The target was a carrier domain-containing protein from Ruminiclostridium, possibly a single domain of a larger chain, and the binder was a nanobody (VHH). The site considered here was a mostly helical surface mixing hydrophobic and charged side chains.

Target sequence: MNEEIFQRLQKIFFTRFNIDFKSKSTMDYEKHLLGEDWGLKPRDLLVLFIDIESQFGISISEKEIERGNFSSINNLVRIISTETACKIGCGMR

Starting nanobody: QVQLQESGGGLVQPGGSLRLSCAASGTISISAAMGWYRQAPGKERELVASILSPSITDYAESVEGRFTISRDNVKNTLYLQMNSLKPEDTAMYYCRDMRTDSWGQGTQVTVSS

Structure prediction before any mutation:
């Protein structure tokens, strides 16, 4: 489940930013995407946000954005997992 | 399909300030990814500022430190606070929903003595 999300993020990062996750360590997945280890700019995060919503068919919560959680690979995996589960489960009342 | 409406433009002296507003019409909320663009006569439309969150913003170099993009989620309104205005800031200003690629009709800003 989270493995599939991770693999799709790898593809987005390679396609959009020419970043290969194989050049990264597991410690880098906790680091801020705007930091030196990832080197993204705020505009890159805007592009990433649009791609994630489009490719995963989700709507990322404003709460996650306001709390600053759109910030690291591990956080992106958590956000996508939560929104994908909510999309499936939230329609089941 | 978002219909966007800008307001807050006008005539102001150099060094002055204006606050532009952009609201979605109908029941549709503005998206998390929003931007302000401007177009001066004879020039191409250029990105002025964009926002995803208070900590994820981007500005054109020419306006950095003078303009501030923000959003009020209660009012469902995008803002551009424009300080220390210069004659070269004179343009038609547009808001854009960057997720849906929707544009407003624009509001004129004129900086002149």
């Amino acid at each position: 489940m989270n493995e599939e999300i991770f693999q799709r993020l790898q593809k987005i990062f390679f396609t959009r930013f020419n970043i290969d996750f194989k050049s990264k360590s597991t410690m880098d997945y906790e680091k801020h995407l705007l930091g030196e280890d990832w080197g993204l700019k705020p505009r890159d995060l805007l592009v990433l946000f649009i791609d994630i919503e489009s490719q995963f068919g989700i709507s990322i919560s404003e709460k996650e954005i306001e709390r600053g959680n759109f910030s690291s690979i591990n956080n992106l995996v958590r956000i996508i997992s939560t929104e994908t589960a909510c999309k499936i489960g939230c329609g089941m009342r | 399909q978002v219909q966007l409406q800008e307001s807050g433009g006008g005539l102001v002296q150099p060094g002055g300030s204006l606050r532009l507003s952009c609201a979605a019409s109908g029941t549709i909320s503005i998206s998390a990814a929003m931007g302000w663009y401007r177009q001066a006569p004879g020039k191409e439309r250029e990105l002025v500022a964009s926002i995803l969150s208070p900590s994820i913003t981007d500005y054109a170099e020419s306006v950095e430190g003078r303009f501030t993009i923000s959003r009020d989620n209660v009012k469902n309104t995008l803002y551009l606070q424009m300080n220390s205005l210069k004659p070269e800031d004179t343009a038609m200003y547009y808001c854009r929903d960057m997720r849906t690629d929707s544009w407003g009709q624009g509001t004129q800003v004129t900086v002149s003595s």

Residues are numbered sequentially along each chain, not by an antibody scheme. All structures and outcomes here were predicted by a model, and none was measured. Each mutant was compared with the template, meaning the best design up to that point. The first template was the starting nanobody, which the model could not place reliably on the target.

## Mutant 1: I51W

The first replacement put tryptophan in place of Ile51 in the binder's CDR2, which had no assignable contacts. With I51W, the binder ended up with about the same predicted binding. Its placement remained uncertain, so the extra aromatic surface had apparently found nothing to anchor it.

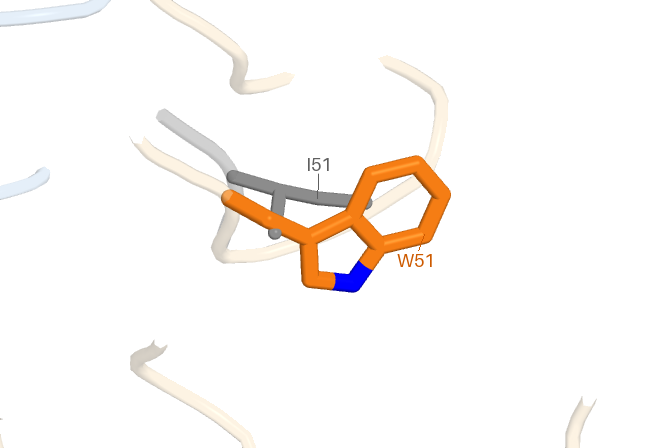
Close-up of I51W, with no target residue near enough to draw; the close-ups show old side chains in gray, new ones in orange and target residues in blue. Dashes in these pictures mark polar contacts in a single prediction; only those that persist from model to model count as bonds in the text.

## Mutant 2: L52P

Next came the neighboring Leu52, whose partners were equally unknown. From what the model said, L52P likely diminished binding. The mutant had no dependable pose either, so contacts could not explain the loss. Proline removes a backbone NH and restricts the chain, which may have distorted the base of CDR2.

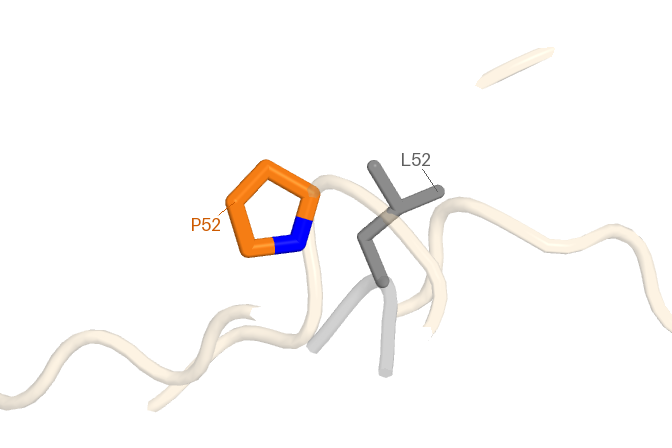
Close-up of L52P, with the old binder laid onto the new pose and no target residue within range.

## Mutant 3: S53L

Ser53, a small polar residue in the still unplaced CDR2, became leucine. My reading of the prediction was that S53L left binding essentially unchanged. Adding hydrophobic bulk here did not settle the nanobody on the target.

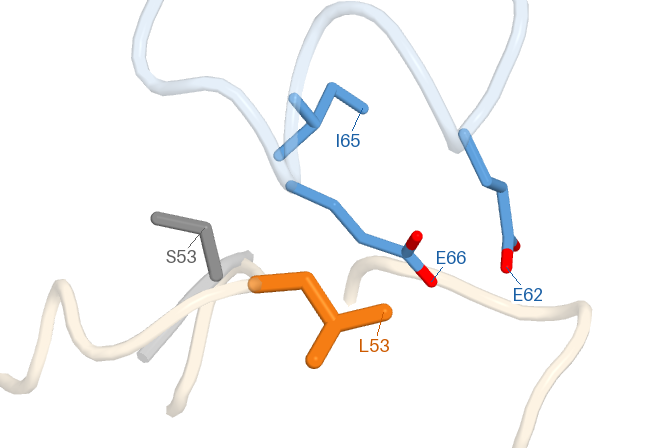
Close-up of S53L with target residues Glu62, Ile65 and Glu66.

## Mutant 4: S53G

The same Ser53, with no known partner, was changed to glycine. The model suggested that S53G left affinity higher than before, and this mutant became the template. The nanobody now took a definite position, although Gly53 only grazed the target's Ile65. Since leucine had not helped, the benefit plausibly came from the backbone, where glycine allows turns that other residues find strained.

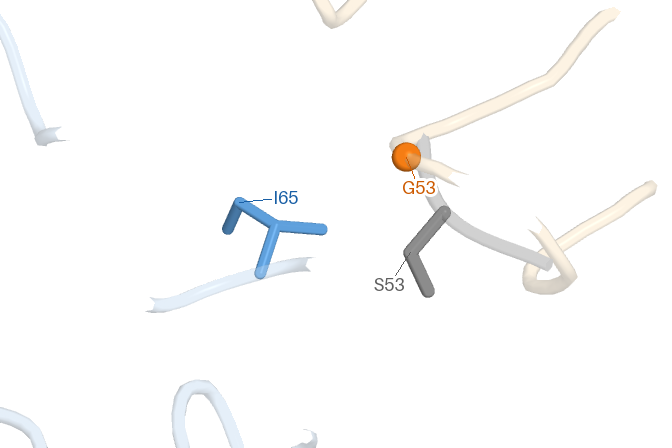
Close-up of S53G with target residue Ile65.

## Mutant 5: P54S

Pro54 in CDR2, which rested against the target's Ile65 and Glu66, was replaced by serine. Against the template, the P54S mutant tied on predicted affinity and was not kept. Ser54 made no lasting contact with the target, which suggested that the proline's packing had contributed little.

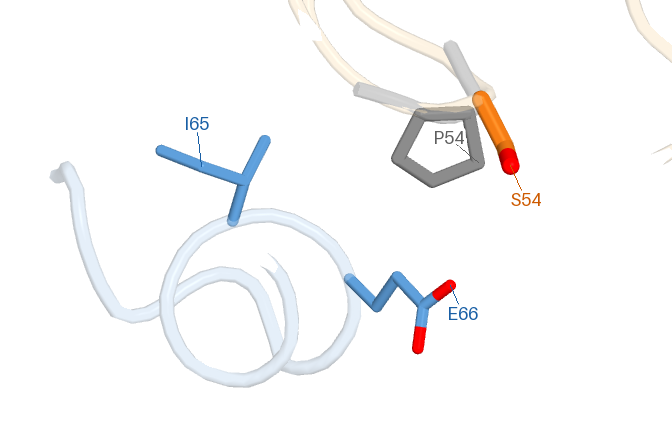
Close-up of P54S with target residues Ile65 and Glu66.

## Mutant 6: Y59I

The binder's Tyr59, at the end of CDR2, had no consistent target contact and was changed to isoleucine. As for Y59I, the binder was predicted to bind about as well as before, so tyrosine stayed. Ile59 also remained out of contact. Elsewhere, the binder's Arg99 gained a hydrogen bond to the target's Ser59, while its Met98 lost touch with target Leu46, shifts that may have offset each other.

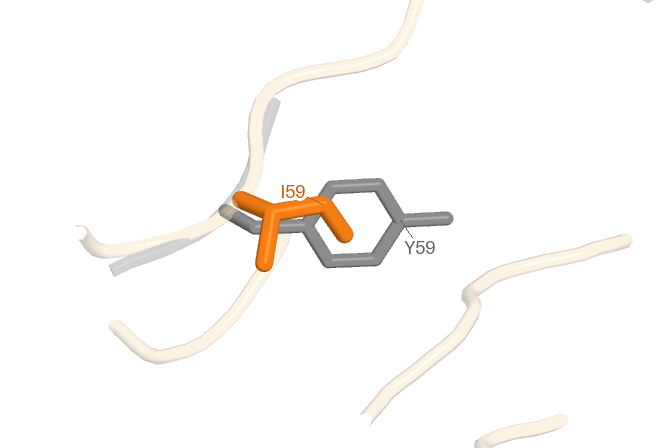
Close-up of Y59I, with no target residue near enough to draw.

## Mutant 7: M98E

Met98 in CDR3, lying against the target's Leu46, became glutamate. According to the model, M98E likely enhanced binding, and it entered the template. Glu98 still lay against Leu46, so the contacts alone did not explain the gain. One possibility was that its methylene groups preserved the packing while its negative charge suited the target's Arg43, one helical turn from Leu46.

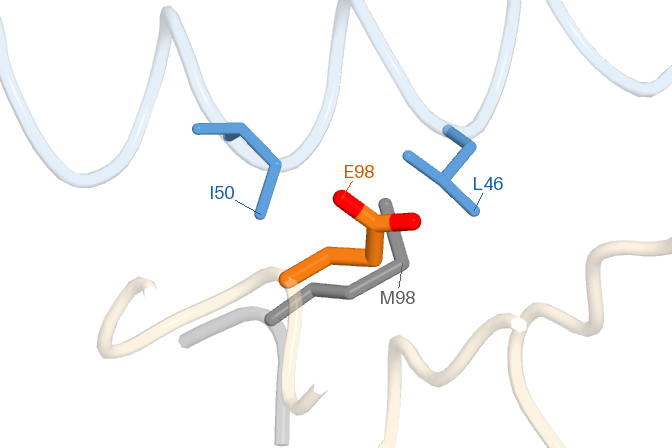
Close-up of M98E with target residues Leu46 and Ile50.

## Mutant 8: D58S

Asp58 in CDR2 touched the target's Arg43 and formed a salt bridge with it. The replacement was serine. I took the prediction to mean that D58S strengthened binding, and it was carried forward.

Ser58 kept the contact without the salt bridge. The binder's Tyr37 and Ser50 both gained hydrogen bonds to Arg43, and its Leu52 reached the target's Phe70. In this template, the smaller residue may have let the arginine settle among other partners, which more than repaid the lost ion pair.

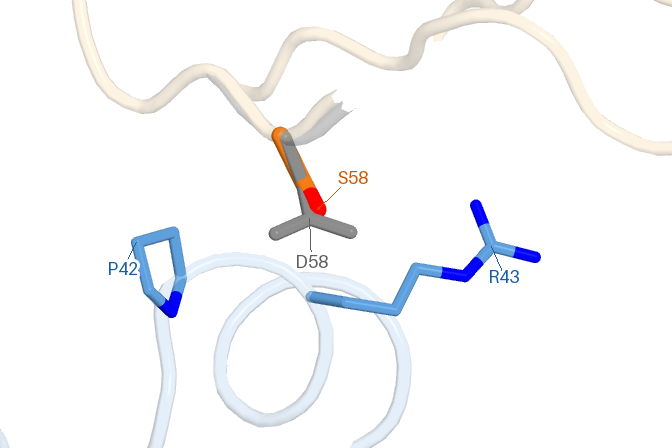
Close-up of D58S with target residues Pro42 and Arg43.

## Mutant 9: P54S

Serine was tried again at Pro54, which still leaned on the target's Ile65 and Glu66 in the updated template. The model suggested that P54S left affinity about where it was, and proline was retained. This time Ser54 made two kinds of hydrogen bond to Glu66, one involving backbone. Such bonds must compete with water, so trading packing for them may have been an even exchange.

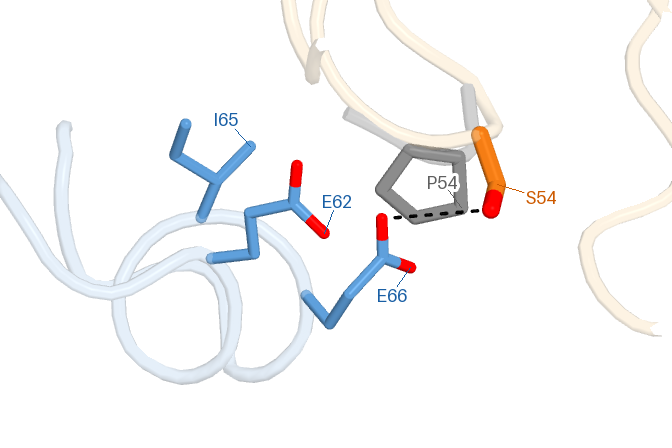
Close-up of P54S with target residues Glu62, Ile65 and Glu66.

## Mutant 10: L52M and S58D

Two CDR2 replacements came together, L52M and S58D. Leu52 sat among the target's Leu45, Leu46, Phe49, Ile65 and Phe70, while Ser58 touched Arg43. Against the template, the double mutant lost heavily on predicted affinity and was dropped.

The model could no longer place the nanobody with confidence. Flexible, unbranched methionine might have fitted the hydrophobic cluster poorly, or aspartate might have disturbed the arrangement around Arg43. This mutant alone could not separate the two.

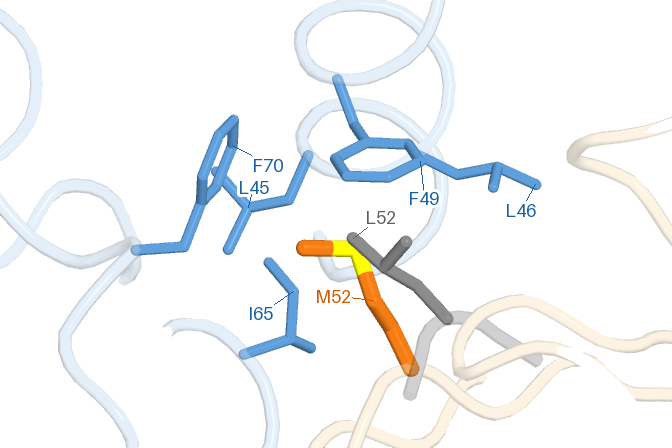
Close-up of L52M with target residues Leu45, Leu46, Phe49, Ile65 and Phe70.

## Mutant 11: A32L and P54S

This mutant combined A32L in CDR1 with P54S in CDR2. Ala32 touched the target's Phe49 and Glu62, and Pro54 touched Ile65 and Glu66. With this pair, the binder ended up with better predicted binding, and both replacements joined the template.

Leu32 kept the alanine's partners, Ser54 held no persistent contact, and the binder's Leu52 slipped away from target Phe70. Because P54S alone had tied on the same template, the gain pointed to A32L, at least alongside Ser54. Leucine probably covered more of the Phe49 ring than a methyl group could.

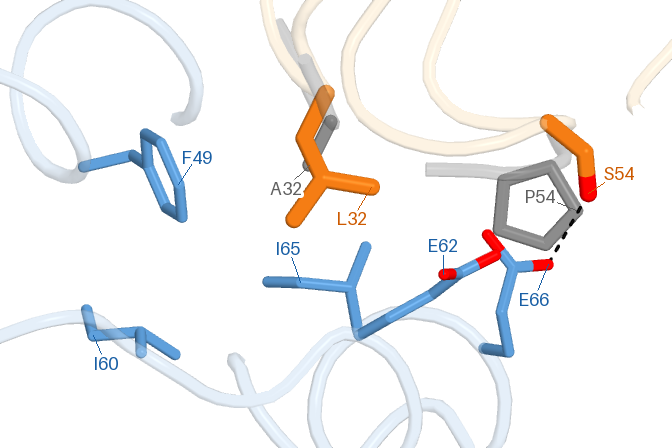
Close-up of A32L and P54S with target residues Phe49, Ile60, Glu62, Ile65 and Glu66.

## Mutant 12: A33L

The adjacent Ala33 in CDR1, nestled against the target's Leu46 and Phe49, was also changed to leucine. Going by the model, A33L likely diminished binding sharply, so alanine stayed.

Leu33 kept both partners and added the target's Ile50. However, the binder's Leu47 lost contact with target Arg43, and its Ile56 with target Pro42. The binder's Arg96 also moved away from Arg43, though easing that like-charge pairing evidently did not compensate. The larger side chain seemed to act as a wedge, lifting the nanobody off that end of the site.

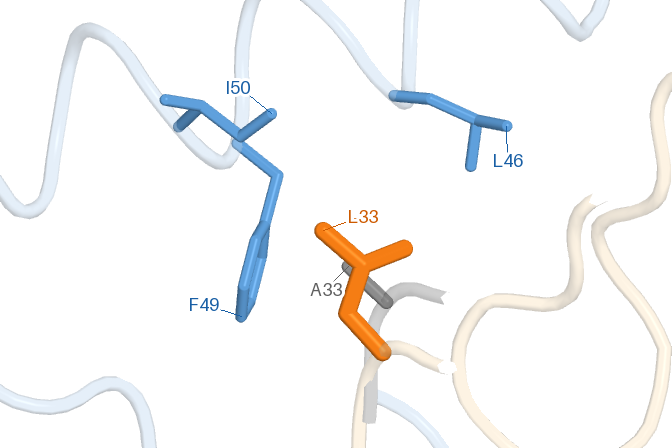
Close-up of A33L with target residues Leu46, Phe49 and Ile50.

## Mutant 13: R99K

Arg99 in CDR3 lay across the target's Phe49 and Ile50 and formed a salt bridge with Glu53. It was replaced by lysine. My reading of the model was that R99K strengthened binding, making it the new template.

Lys99 kept the salt bridge but gave up the packing. The binder's Ala33 shifted from Phe49 to Ile50, while its Ser54 and Ser55 gained hydrogen bonds to the target's Glu62 and Glu66, respectively. The slimmer cation may have let the nanobody reseat, bringing CDR2 closer to those glutamates.

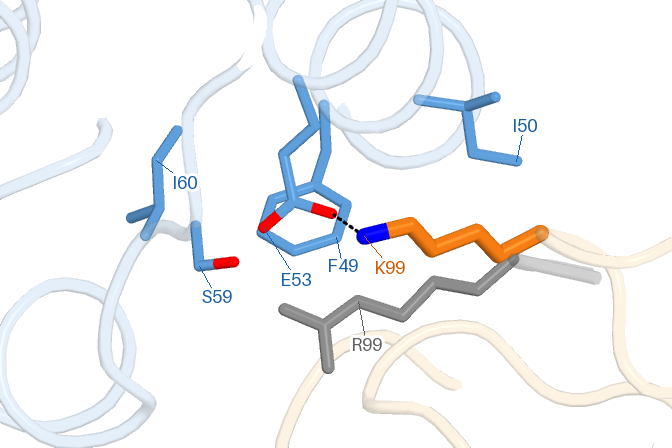
Close-up of R99K with target residues Phe49, Ile50, Glu53, Ser59 and Ile60.

## Mutant 14: I30M

Ile30 in CDR1, which did not regularly reach the target, became methionine. The model suggested that I30M left affinity much where it was, and the template was unchanged. Met30 stayed clear of the target too, as might be expected for a position outside the interface.

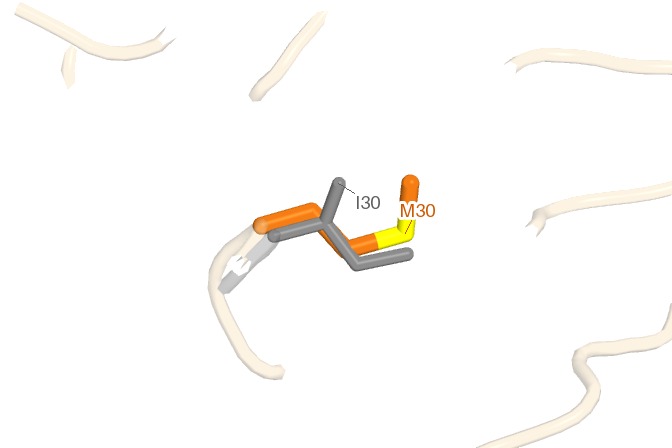
Close-up of I30M, with no target residue near enough to draw.

## Mutant 15: S58D

Ser58, still touching the target's Arg43, was returned to aspartate, this time with no other replacement. Against the template, the S58D mutant drew level on predicted affinity, and serine remained.

Asp58 touched the target's Pro42 and Arg43 and hydrogen bonded to the Arg43 backbone, without restoring the old salt bridge. The binder's Leu52 regained target Phe70. Serine's earlier advantage therefore seemed to depend on context. The tie also cast suspicion on L52M in mutant 10, although the template had changed since then.

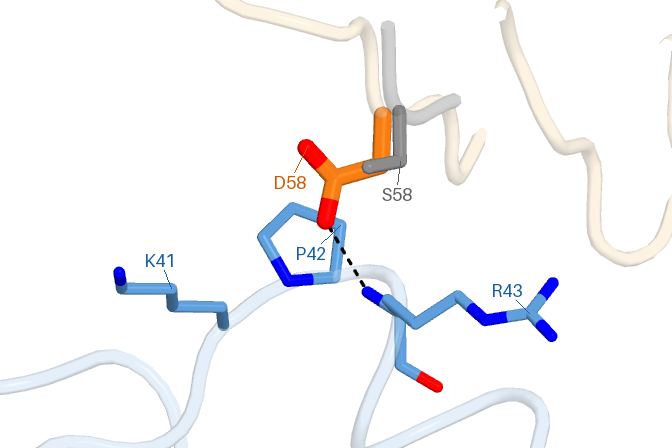
Close-up of S58D with target residues Lys41, Pro42 and Arg43.

## Mutant 16: L32F

Leu32 in CDR1, in contact with the target's Phe49 and Glu62, was enlarged to phenylalanine. As for L32F, the binder was predicted to bind far worse, and leucine was kept.

Phe32 touched the same two residues, but the hydrogen bonds from the binder's Ser54 and Ser55 to target Glu62 and Glu66 disappeared. The rigid ring probably overfilled the space and held CDR2 away. Of the three residues seen at position 32, mid-sized leucine appeared to fit best.

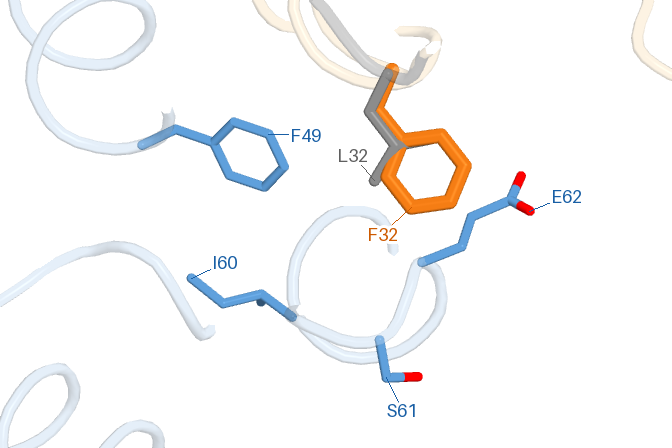
Close-up of L32F with target residues Phe49, Ile60, Ser61 and Glu62.

## The final design and the target's preferences

The best design overall was mutant 13, carrying A32L, S53G, P54S, D58S, M98E and R99K. It was predicted to bind far better than the starting nanobody, with a confidently modelled interface.

Final sequence: QVQLQESGGGLVQPGGSLRLSCAASGTISISLAMGWYRQAPGKERELVASILGSSITSYAESVEGRFTISRDNVKNTLYLQMNSLKPEDTAMYYCRDEKTDSWGQGTQVTVSS

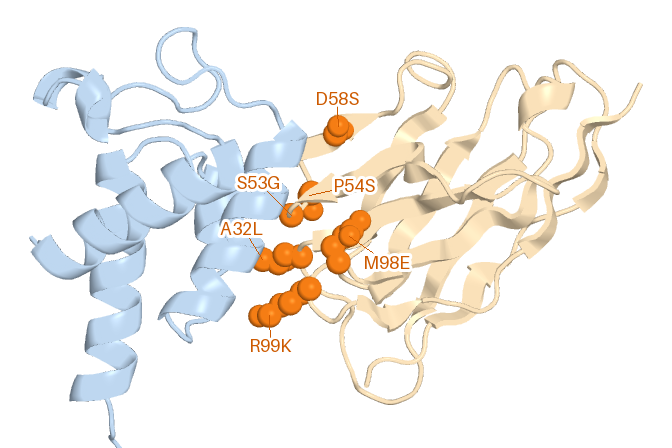
The whole final complex, with the target in pale blue, the binder in pale orange and side chains that differ from the start as orange spheres.

The predictions favored aliphatic side chains of the right size over the target's hydrophobic center. The binder's Leu52 met Leu45, Leu46, Phe49 and Ile65, and its Ile56 met Pro42, Leu45 and Ile65. In CDR1, Leu32 covered Phe49 and little Ala33 fitted against Leu46 and Ile50. Glycine was preferred at binder position 53, probably for loop shape.

Around that center, the modelled interface paired the target's charges with polar partners. Arg43 received hydrogen bonds from the binder's Tyr37 and Ser50, packing from Leu47 and Ser58, and a salt bridge from Glu98. The binder's Arg96 remained close to it, a possible repulsion that no replacement addressed. Target Glu53 paired with a cation at binder position 99, preferably lysine. Target Glu62 was hydrogen bonded by the binder's Ser54 and Asn73, and Glu66 by Ser54 and Ser55, although serine at 54 gave no predicted gain by itself.

The predictions argued against extra bulk in CDR1, whether leucine at 33 or phenylalanine at 32, and against proline at 52, with methionine there also suspect. The replacements tried at 30, 51 and 59 offered nothing. Overall, they favored side chains that filled the available space while leaving the polar contacts at both ends of the site within reach.